Side-chain replacements in a minibinder against Translin

The target was Translin from Chloroflexota.

Target sequence: MSIEQIVAGCVVQLESIHAARERAIAATRILVRQSANSIRAAHRGDFATARHLLEMAGEVVAELYDATAGAPEVRYAGYTQDALKEFAEAHLVVAFLAGDAPPTGEMIGVEPAAYLNGLAEAASELRRAILDDLRRGDVSRVEQLLTVMDDIYSALITVDYPEAITGGLRRSTDALRAVLERTRGDVTAALRQEQLTAAMQALEARLNVD

Starting binder sequence: RRRRRRRRRRDDDDDDDDFFEELRKKNYKQFMKLKKKVVKYIAKGGNDPEVIEEFAKIVEMYKSL

Here is the predicted structure of the unmutated complex.
């Protein structure tokens, strides 16, 4: 076998990888867009739209896996795994905000590293829902959502594997810790402000006798 | 249009800061209004211990924010 024939054999394999990459990039763009749009719909309380977008995104996940079945370097590339992470995050955000049980990675076809990082991101996303509720004067699910954030953080800190295996989970977990601490402080401040407002209104009403 | 990345943590932080600024301004205005009413009440000879005690509690709550 000539050097030219050996090189040509490698080029055939590179062509296959390149084709997989082209399909994967196209699929990941759609997946990220649909996942982000689902999260936005969930924050609006439009769970029908959010769930529909997740169904469409699930079809894109199937295409992504088909495209990468013979190309592990594409399947485990950052752009593929980041898109799967966003899909997992969207599923989890929709479940938590709708009050549903969260799906497992196996149920939605997302591998552990992407799923766990998506779980960390979903927990951070709950801060937005809490603060949006506080802006509306709605405290009805604030403690529940804080508990979900804390439960996620407490579970994630128990995962003790190298960052290369977990896809950088320690970094994601550290980011969640910061978001959780800030969210607790903001909720405490908002509730104290409400208590102060109520106390001032009550005294003002008492003074307002004539 | 700025970075309309779907993970816009900075945009959330800006909105949060605005919210807490508005809340602080509202509380300041309400506290100053109440303080004026309590001062006037006392100046007119008001001495209800419950009024004095509740205002003292409100002052401590306001100072702790």
């Amino acid at each position: 076998m000539s050097i030219e024939q050996i090189v040509a054999g490698c080029v055939v394999q590179l062509e296959s990888i390149h084709a997989a990459r082209e399909r994967a990039i196209a699929a990941t763009r759609i997946l990220v867009r649909q996942s982000a749009n689902s999260i936005r719909a969930a924050h609006r309380g439009d769970f029908a739209t959010a769930r529909h977008l997740l169904e469409m995104a699930g079809e894109v996940v199937a295409e992504l896996y088909d495209a990468t079945a013979g190309a592990p370097e594409v399947r485990y590339a950052g752009y593929t795994q980041d898109a799967l992470k966003e899909f997992a995050e969207a599923h989890l955000v929709v479940a938590f905000l709708a009050g549903d049980a969260p799906p497992t990675g196996e149920m939605i076809g997302v591998e552990p590293a992407a799923y766990l990082n998506g779980l960390a991101e979903a927990a951070s996303e709950l801060r937005r829902a809490i603060l949006d509720d506080l802006r509306r004067g709605d405290v009805s699910r604030v403690e529940q959502l804080l508990t979900v954030m804390d439960d996620i953080y407490s579970a994630l800190i128990t995962v003790d594997y190298p960052e290369a295996i977990t896809g950088g989970l320690r970094r994601s977990t550290d980011a969640l810790r910061a978001v959780l601490e800030r969210t607790r402080g903001d909720v405490t401040a908002a509730l104290r402000q409400e208590q102060l407002t109520a106390a001032m209104q009550a005294l003002e009403a008492r003074l307002n006798v004539d | 249009r700025r970075r309309r990345r779907r993970r816009r943590r900075r945009d959330d932080d800006d909105d949060d800061d605005d919210f807490f600024e508005e809340l602080r301004k509202k509380n300041y205005k309400q506290f100053m209004k109440l303080k004026k009413k309590v001062v006037k009440y006392i100046a007119k000879g008001g001495n209800d211990p419950e009024v004095i005690e509740e205002f003292a509690k409100i002052v401590e709550m306001y100072k702790s924010l």

All structures were generated by modeling, and all effects on binding were predicted from them rather than measured.

1. The first step replaced binder Arg4 with Leu, and the predicted effect was inconsequential. Neither side chain kept a lasting contact with the target from this position near the start of the first helix, although neighboring binder Arg5 gained a salt bridge to target Glu125. The starting design remained the incumbent, the best design so far.

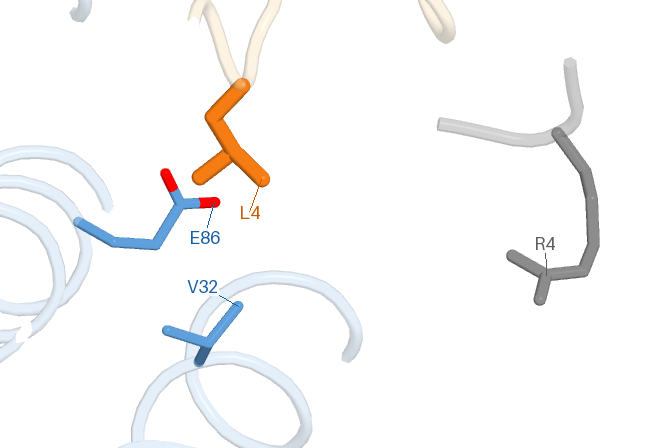
Arg4 to Leu near target Val32 and Glu86, with the old binder overlaid on the new pose, the old side chain gray, the new one orange and target residues blue. The close-ups each come from a single predicted structure, whose polar contacts are dashed; the discussion ignores those that don't recur across predictions.

2. Arg6 to Tyr, Phe19 to Tyr and Phe55 to Asn, placed together in the incumbent, left predicted binding where it was. Position 6 lost a faint contact with target Glu86, while Tyr19 lay against target Arg135 as Phe had. On the second helix, the small, polar Asn55 only grazed target Leu203, which Phe had pressed against. Individual effects could not be separated, and none of the three was kept.

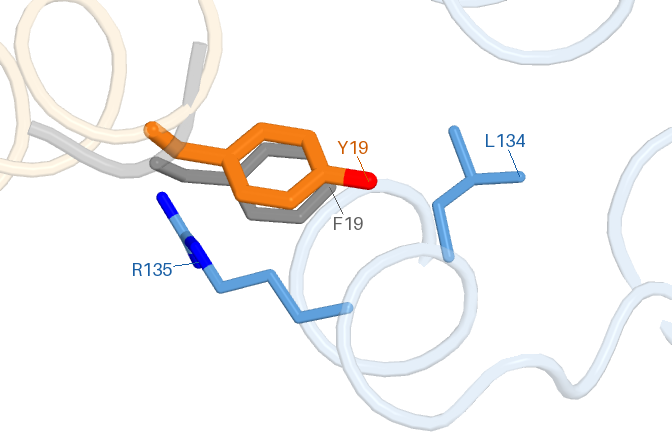
Phe19 to Tyr, with target Leu134 and Arg135.

3. Of the incumbent and the Leu65 to Val variant, neither was predicted to be the better binder. At the binder's C-terminus, the shorter Val still met target Arg192 and Gln193 but no longer reached Leu196. Elsewhere, binder Asn27 gained contact with target Met200, and binder Arg9 lost its salt bridge to target Glu121. Leu65 stayed.

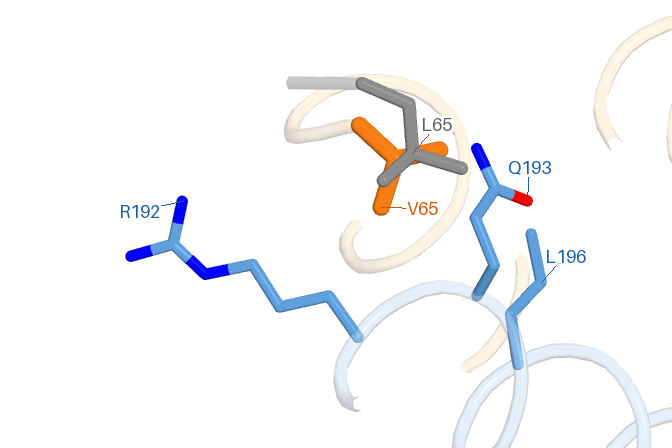
Leu65 to Val beside target Arg192, Gln193 and Leu196.

4. With Arg6 to Leu, Arg7 to Phe and Lys33 to His, affinity was estimated to be close to that of the incumbent. Leu6 made no lasting contact. Where Arg7 had only brushed target Glu121, Phe7 rested against target Val32 and made a backbone hydrogen bond to Arg40. His33 offered target Glu204 a hydrogen bond in place of the lysine's salt bridge. Gains and losses may have canceled, or all may have been minor. The incumbent stood.

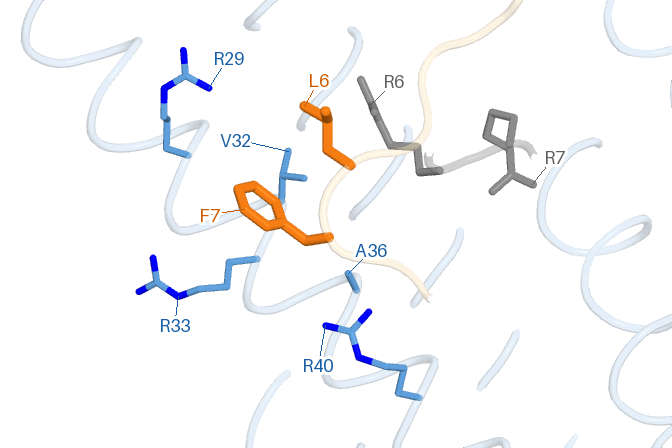
Arg7 to Phe and Arg6 to Leu near target Arg29, Val32, Arg33, Ala36 and Arg40, with the old binder overlaid on the new pose.

5. Following Arg4 to Leu, Gln30 to Leu and Lys33 to Arg, the complex was predicted to be more stable. Leu4 again had no persistent partner. Farther along the first helix, Leu30 took over the glutamine's contact with target Met200, and Arg33 preserved the salt bridge to target Glu204. Binder Asn27 also gained contact with target Met200 and a hydrogen bond to the backbone of Gln193.

Leucine plausibly suited the nonpolar methionine better than a polar amide had, and arginine can make several hydrogen bonds to one carboxylate. Leu4 alone had made no difference in step 1, but no single replacement could be credited. All three entered the new incumbent.

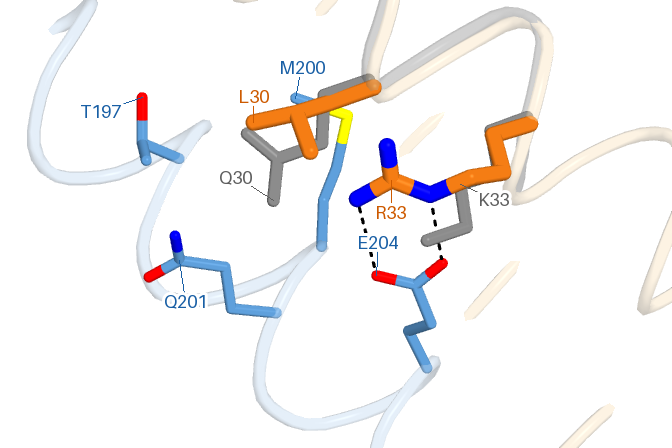
Gln30 to Leu and Lys33 to Arg, with target Thr197, Met200, Gln201 and Glu204.

6. The modeled complex suggested that Arg8 to Ser, Phe19 to Arg and Ile58 to Leu together loosened binding. Arg8 had been near the like-charged target Arg40, and Ser8 made no lasting contact. Phe19 had lain against target Leu134 and Arg135, whereas Arg19 met Leu131 and Arg135, putting a positive charge beside another. Leu58 kept the isoleucine's contacts with target Ala199, Met200 and Leu203.

Binder Asp12 and Asp16 also lost their salt bridges to target Arg128, and Asp16 lay close to the like-charged target Asp186. Disruption along the first helix was a plausible cause, though no replacement was isolated. The set was discarded.

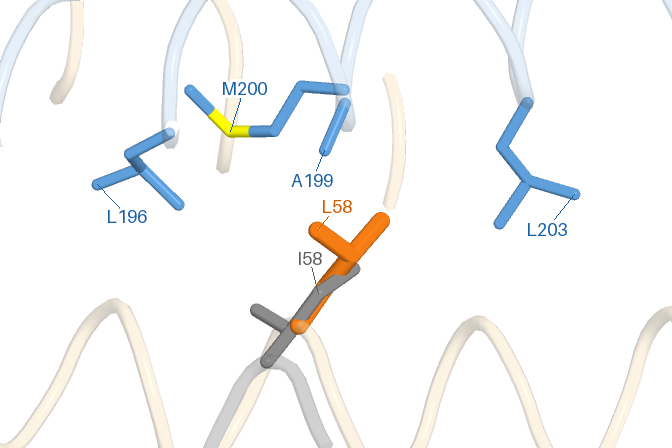
Ile58 to Leu among target Leu196, Ala199, Met200 and Leu203.

7. The Val51 to Ile variant was evaluated, and the predicted difference was negligible. Both branched side chains, early in the second helix, sat against target Leu203 and Leu207. The extra carbon found no new partner on this hydrophobic patch, and Val51 was retained.

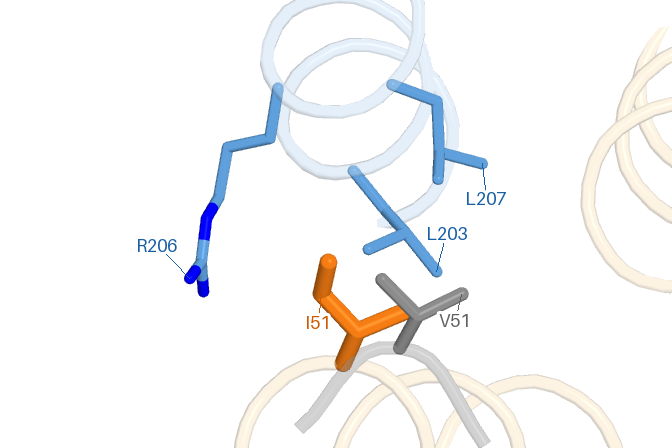
Val51 to Ile beside target Leu203, Arg206 and Leu207.

8. Leu65 to Val, now placed in the updated incumbent, did not shift predicted binding. This time Val kept the leucine's contacts with target Arg192, Gln193 and Leu196. Binder Met61 gained contact with target Ala199, while binder Asp16 lost its salt bridge to target Arg128. As in step 3, either aliphatic residue appeared to serve, and the incumbent was unchanged.

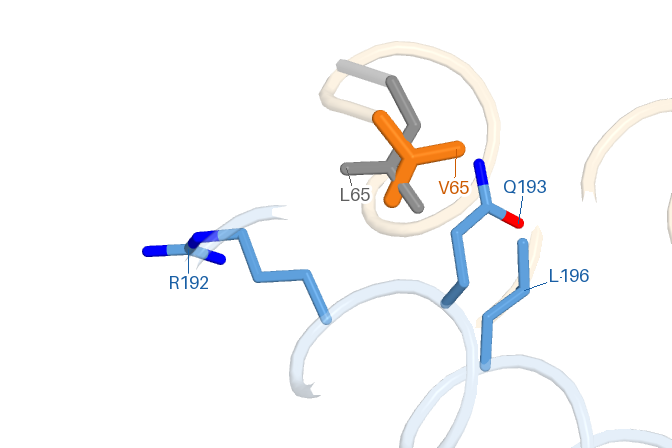
Leu65 to Val, with target Arg192, Gln193 and Leu196.

9. Between the incumbent and the Asp16 to Phe variant, the better predicted binder was the variant. Asp16, in the middle of the first helix, had formed salt bridges with target Arg127, Arg128 and Arg135 while touching Leu131. Phe gave up those bridges and settled against target Leu131, Leu134 and Asp186. Binder Asp13 picked up a bridge to target Arg127, although binder Asp12 came near the like-charged target Asp132.

The surrounding arginines made this look like a site for an acid, but the leucines offered nonpolar surface. Covering them with a ring probably returned more than the salt bridges, whose formation requires charged groups to shed water. Phe16 was carried forward.

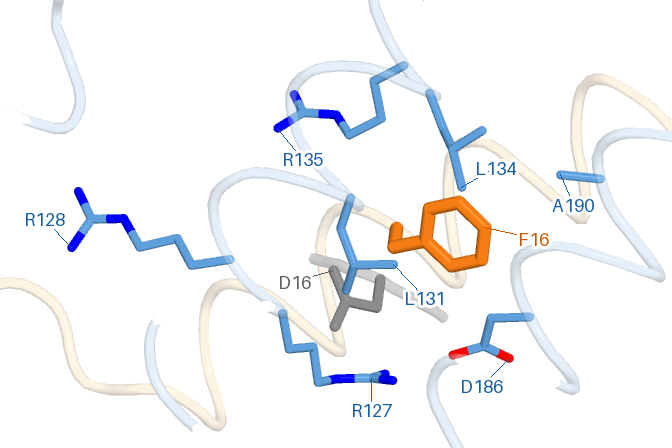
Asp16 to Phe among target Arg127, Arg128, Leu131, Leu134, Arg135, Asp186 and Ala190.

10. The affinity of the Arg6 to Lys variant was estimated to be about that of the incumbent. Arg6 had no lasting partner, and Lys only skimmed target Glu121. Far away, binder Val51 lost contact with target Leu207. Like Tyr and Leu before it, Lys found little to engage at position 6, and it was not adopted.

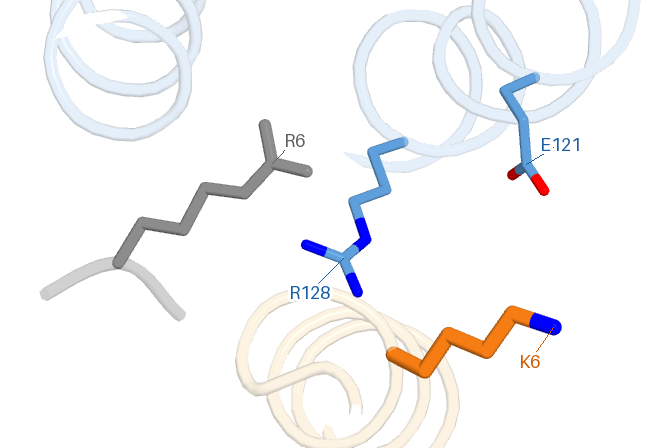
Arg6 to Lys near target Glu121 and Arg128, with the old binder overlaid on the new pose.

11. After Leu34 to Val, the modeled complex was about equally stable. From late in the first helix, Leu had reached target Met200, Leu203 and Glu204, and Val kept only Met200 and Leu203. Binder Glu54 and Leu65 also lost contact with target Leu203 and Gln193, respectively. Retaining the hydrophobic partners of position 34 was perhaps sufficient. The incumbent kept Leu34.

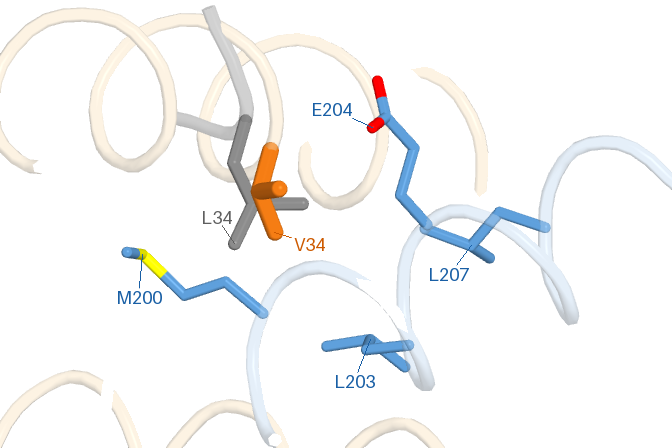
Leu34 to Val, with target Met200, Leu203, Glu204 and Leu207.

12. Modeling indicated that Leu23 to Met tightened binding relative to the incumbent. Leu23, on the first helix, had rested against target Gln193 and Glu194. Met held both and extended to target Ala190. Its longer, unbranched and flexible side chain probably fitted this stretch of target helix more closely, covering the small alanine without adding charge. The variant became the incumbent.

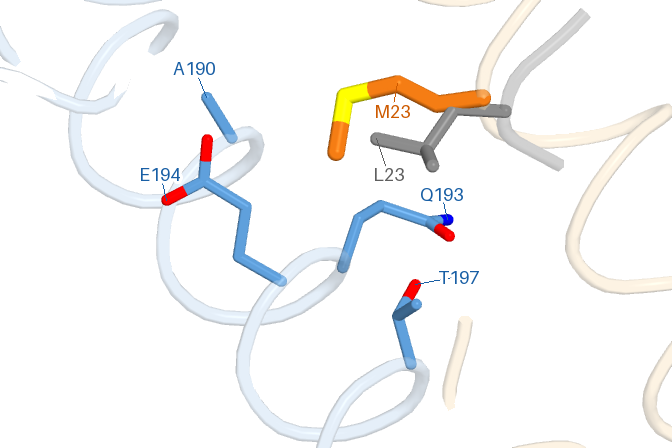
Leu23 to Met beside target Ala190, Gln193, Glu194 and Thr197.

13. A variant combining Met61 to Tyr, Tyr62 to Met and Leu65 to Asn was evaluated, and the predicted effect was detrimental. All three original residues, at the binder's C-terminal end, had touched target Leu196. Tyr61 kept that contact and exchanged target Gln195 for Arg192, but Met62 scarcely reached Leu196. Asn65 lost target Arg192 and Leu196 and only brushed Gln193. Thinner nonpolar cover over Leu196 was a likely cause, though the blame could not be apportioned. None was kept.

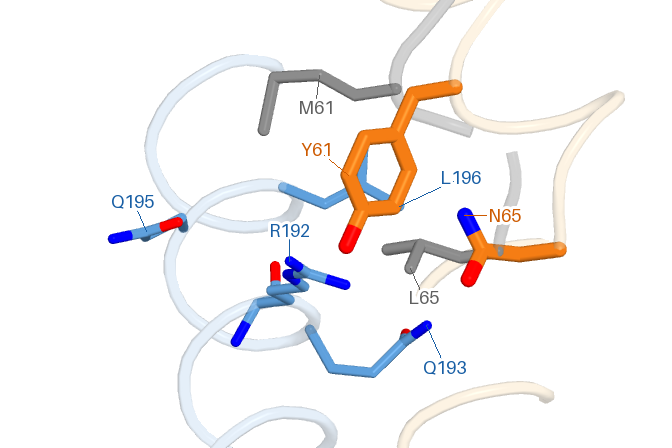
Met61 to Tyr and Leu65 to Asn, with target Arg192, Gln193, Gln195 and Leu196.

14. Arg8 to Gly, placed in the incumbent, shifted predicted binding unfavorably. In this incumbent, Arg8 lay against target Glu125 and formed a salt bridge with it, and Gly could do neither. Glycine also tends to destabilize helices. Serine, another weak helix former, had appeared here in the poorer variant of step 6, when Arg8 had no such bridge, so helix support may have mattered as well as charge. Arg8 was retained.

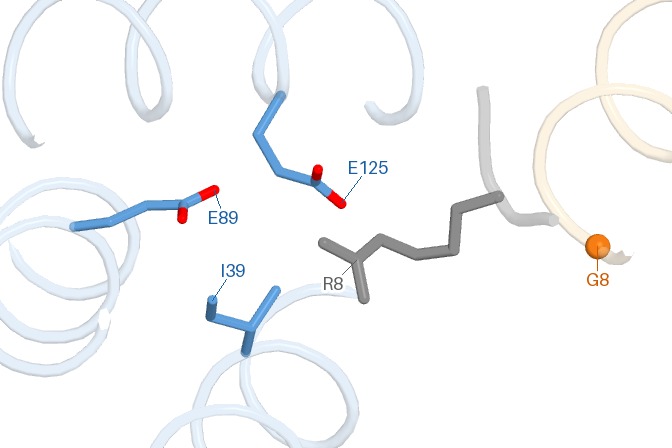
Arg8 to Gly near target Ile39, Glu89 and Glu125.

15. Of the incumbent and the Asp11 to Trp variant, the incumbent was predicted to bind better. Asp11 had only a marginal contact with target Arg128, and the large indole found no lasting partner. Binder Arg9 lost its salt bridge to target Glu121, and binder Asp12 lost both its close contact and its salt bridge with target Arg128. The cost therefore seemed indirect, arising from disturbed neighbors on the first helix. Asp11 stayed.

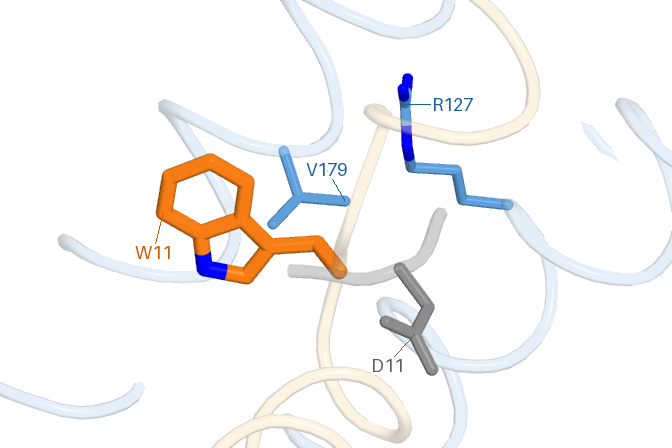
Asp11 to Trp near target Arg127 and Val179, with the old binder overlaid on the new pose.

16. For Phe20 to Leu, the estimated affinity was similar to the incumbent's. Phe20, one helical turn from Phe16, had covered target Asp186, Ala189 and Ala190, and Leu kept only the alanines. Binder Asp17 gained a salt bridge to target Arg182 but approached the like-charged target Asp186, and binder Arg7 drew near target Arg135, also of like charge. The ring appeared dispensable, but with no predicted gain the incumbent stood.

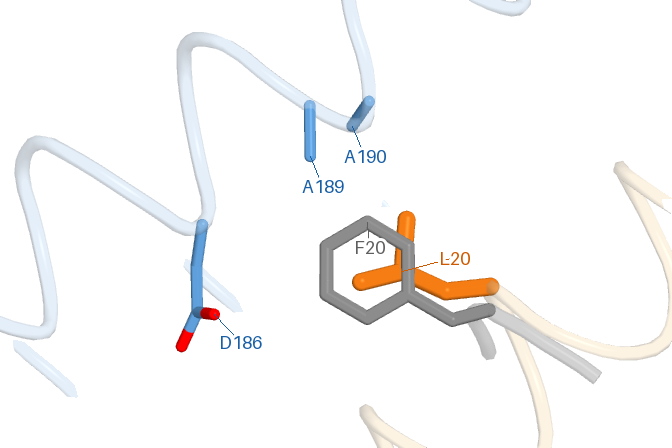
Phe20 to Leu beside target Asp186, Ala189 and Ala190.

17. Following Phe20 to Val, the predicted stability of the complex was essentially unchanged. Val kept none of the ring's contacts with target Asp186, Ala189 and Ala190. However, binder Phe16 now reached target Ala190 and binder Asp17 again bridged to target Arg182, while binder Arg9 neared the like-charged target Arg128. Neighbors may have compensated for a smaller residue here and in step 16. Phe20 was left in place.

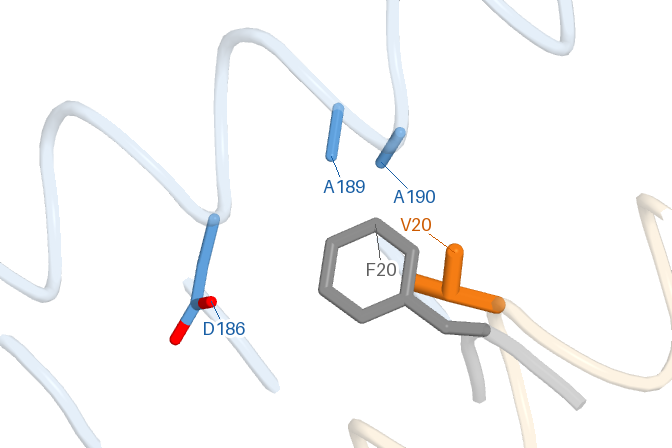
Phe20 to Val, with target Asp186, Ala189 and Ala190.

The best design overall was the incumbent established in step 12, carrying Arg4 to Leu, Asp16 to Phe, Leu23 to Met, Gln30 to Leu and Lys33 to Arg. It was predicted to bind far better than the starting design, and its interface was modeled with confidence.

Final binder sequence: RRRLRRRRRRDDDDDFDDFFEEMRKKNYKLFMRLKKKVVKYIAKGGNDPEVIEEFAKIVEMYKSL

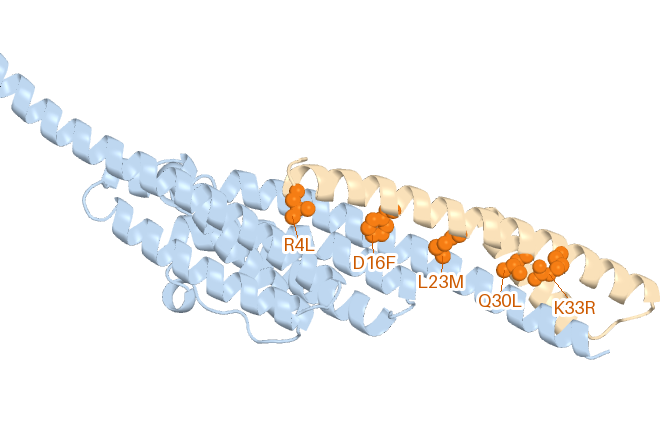
The whole final complex, with the target pale blue, the binder pale orange and the side chains that differ from the start shown as orange spheres.

The predictions favored a binder that laid nonpolar side chains along the target's helices. The clearest preferences were for Phe over Asp at binder position 16, against target Leu131 and Leu134, and for Met over Leu at position 23, reaching target Ala190. Binder Leu30, Phe31, Leu34, Val51, Phe55 and Ile58 covered the patch around target Met200 and Leu203, while binder Met61, Tyr62 and Leu65 gathered around target Leu196. Positions 20, 34, 51 and 65 tolerated modest aliphatic alternatives without predicted gain.

Complementary charges flanked these contacts in the favored model. Binder Arg5, Arg8 and Arg9 faced the target's acidic group of Glu86, Glu89, Glu121 and Glu125. Binder Asp12, Asp13 and Asp15 met target Arg127, Arg128 and Arg182. At the other end, binder Arg33 and Lys37 paired with target Glu204, and binder Asp48 and Glu50 with target Arg206.

The predictions argued against Gly at binder position 8 and a bulky Trp at position 11. Less certainly, because the replacements came in groups, they disfavored Arg at position 19 beside target Arg135 and any broad loss of nonpolar cover over target Leu196.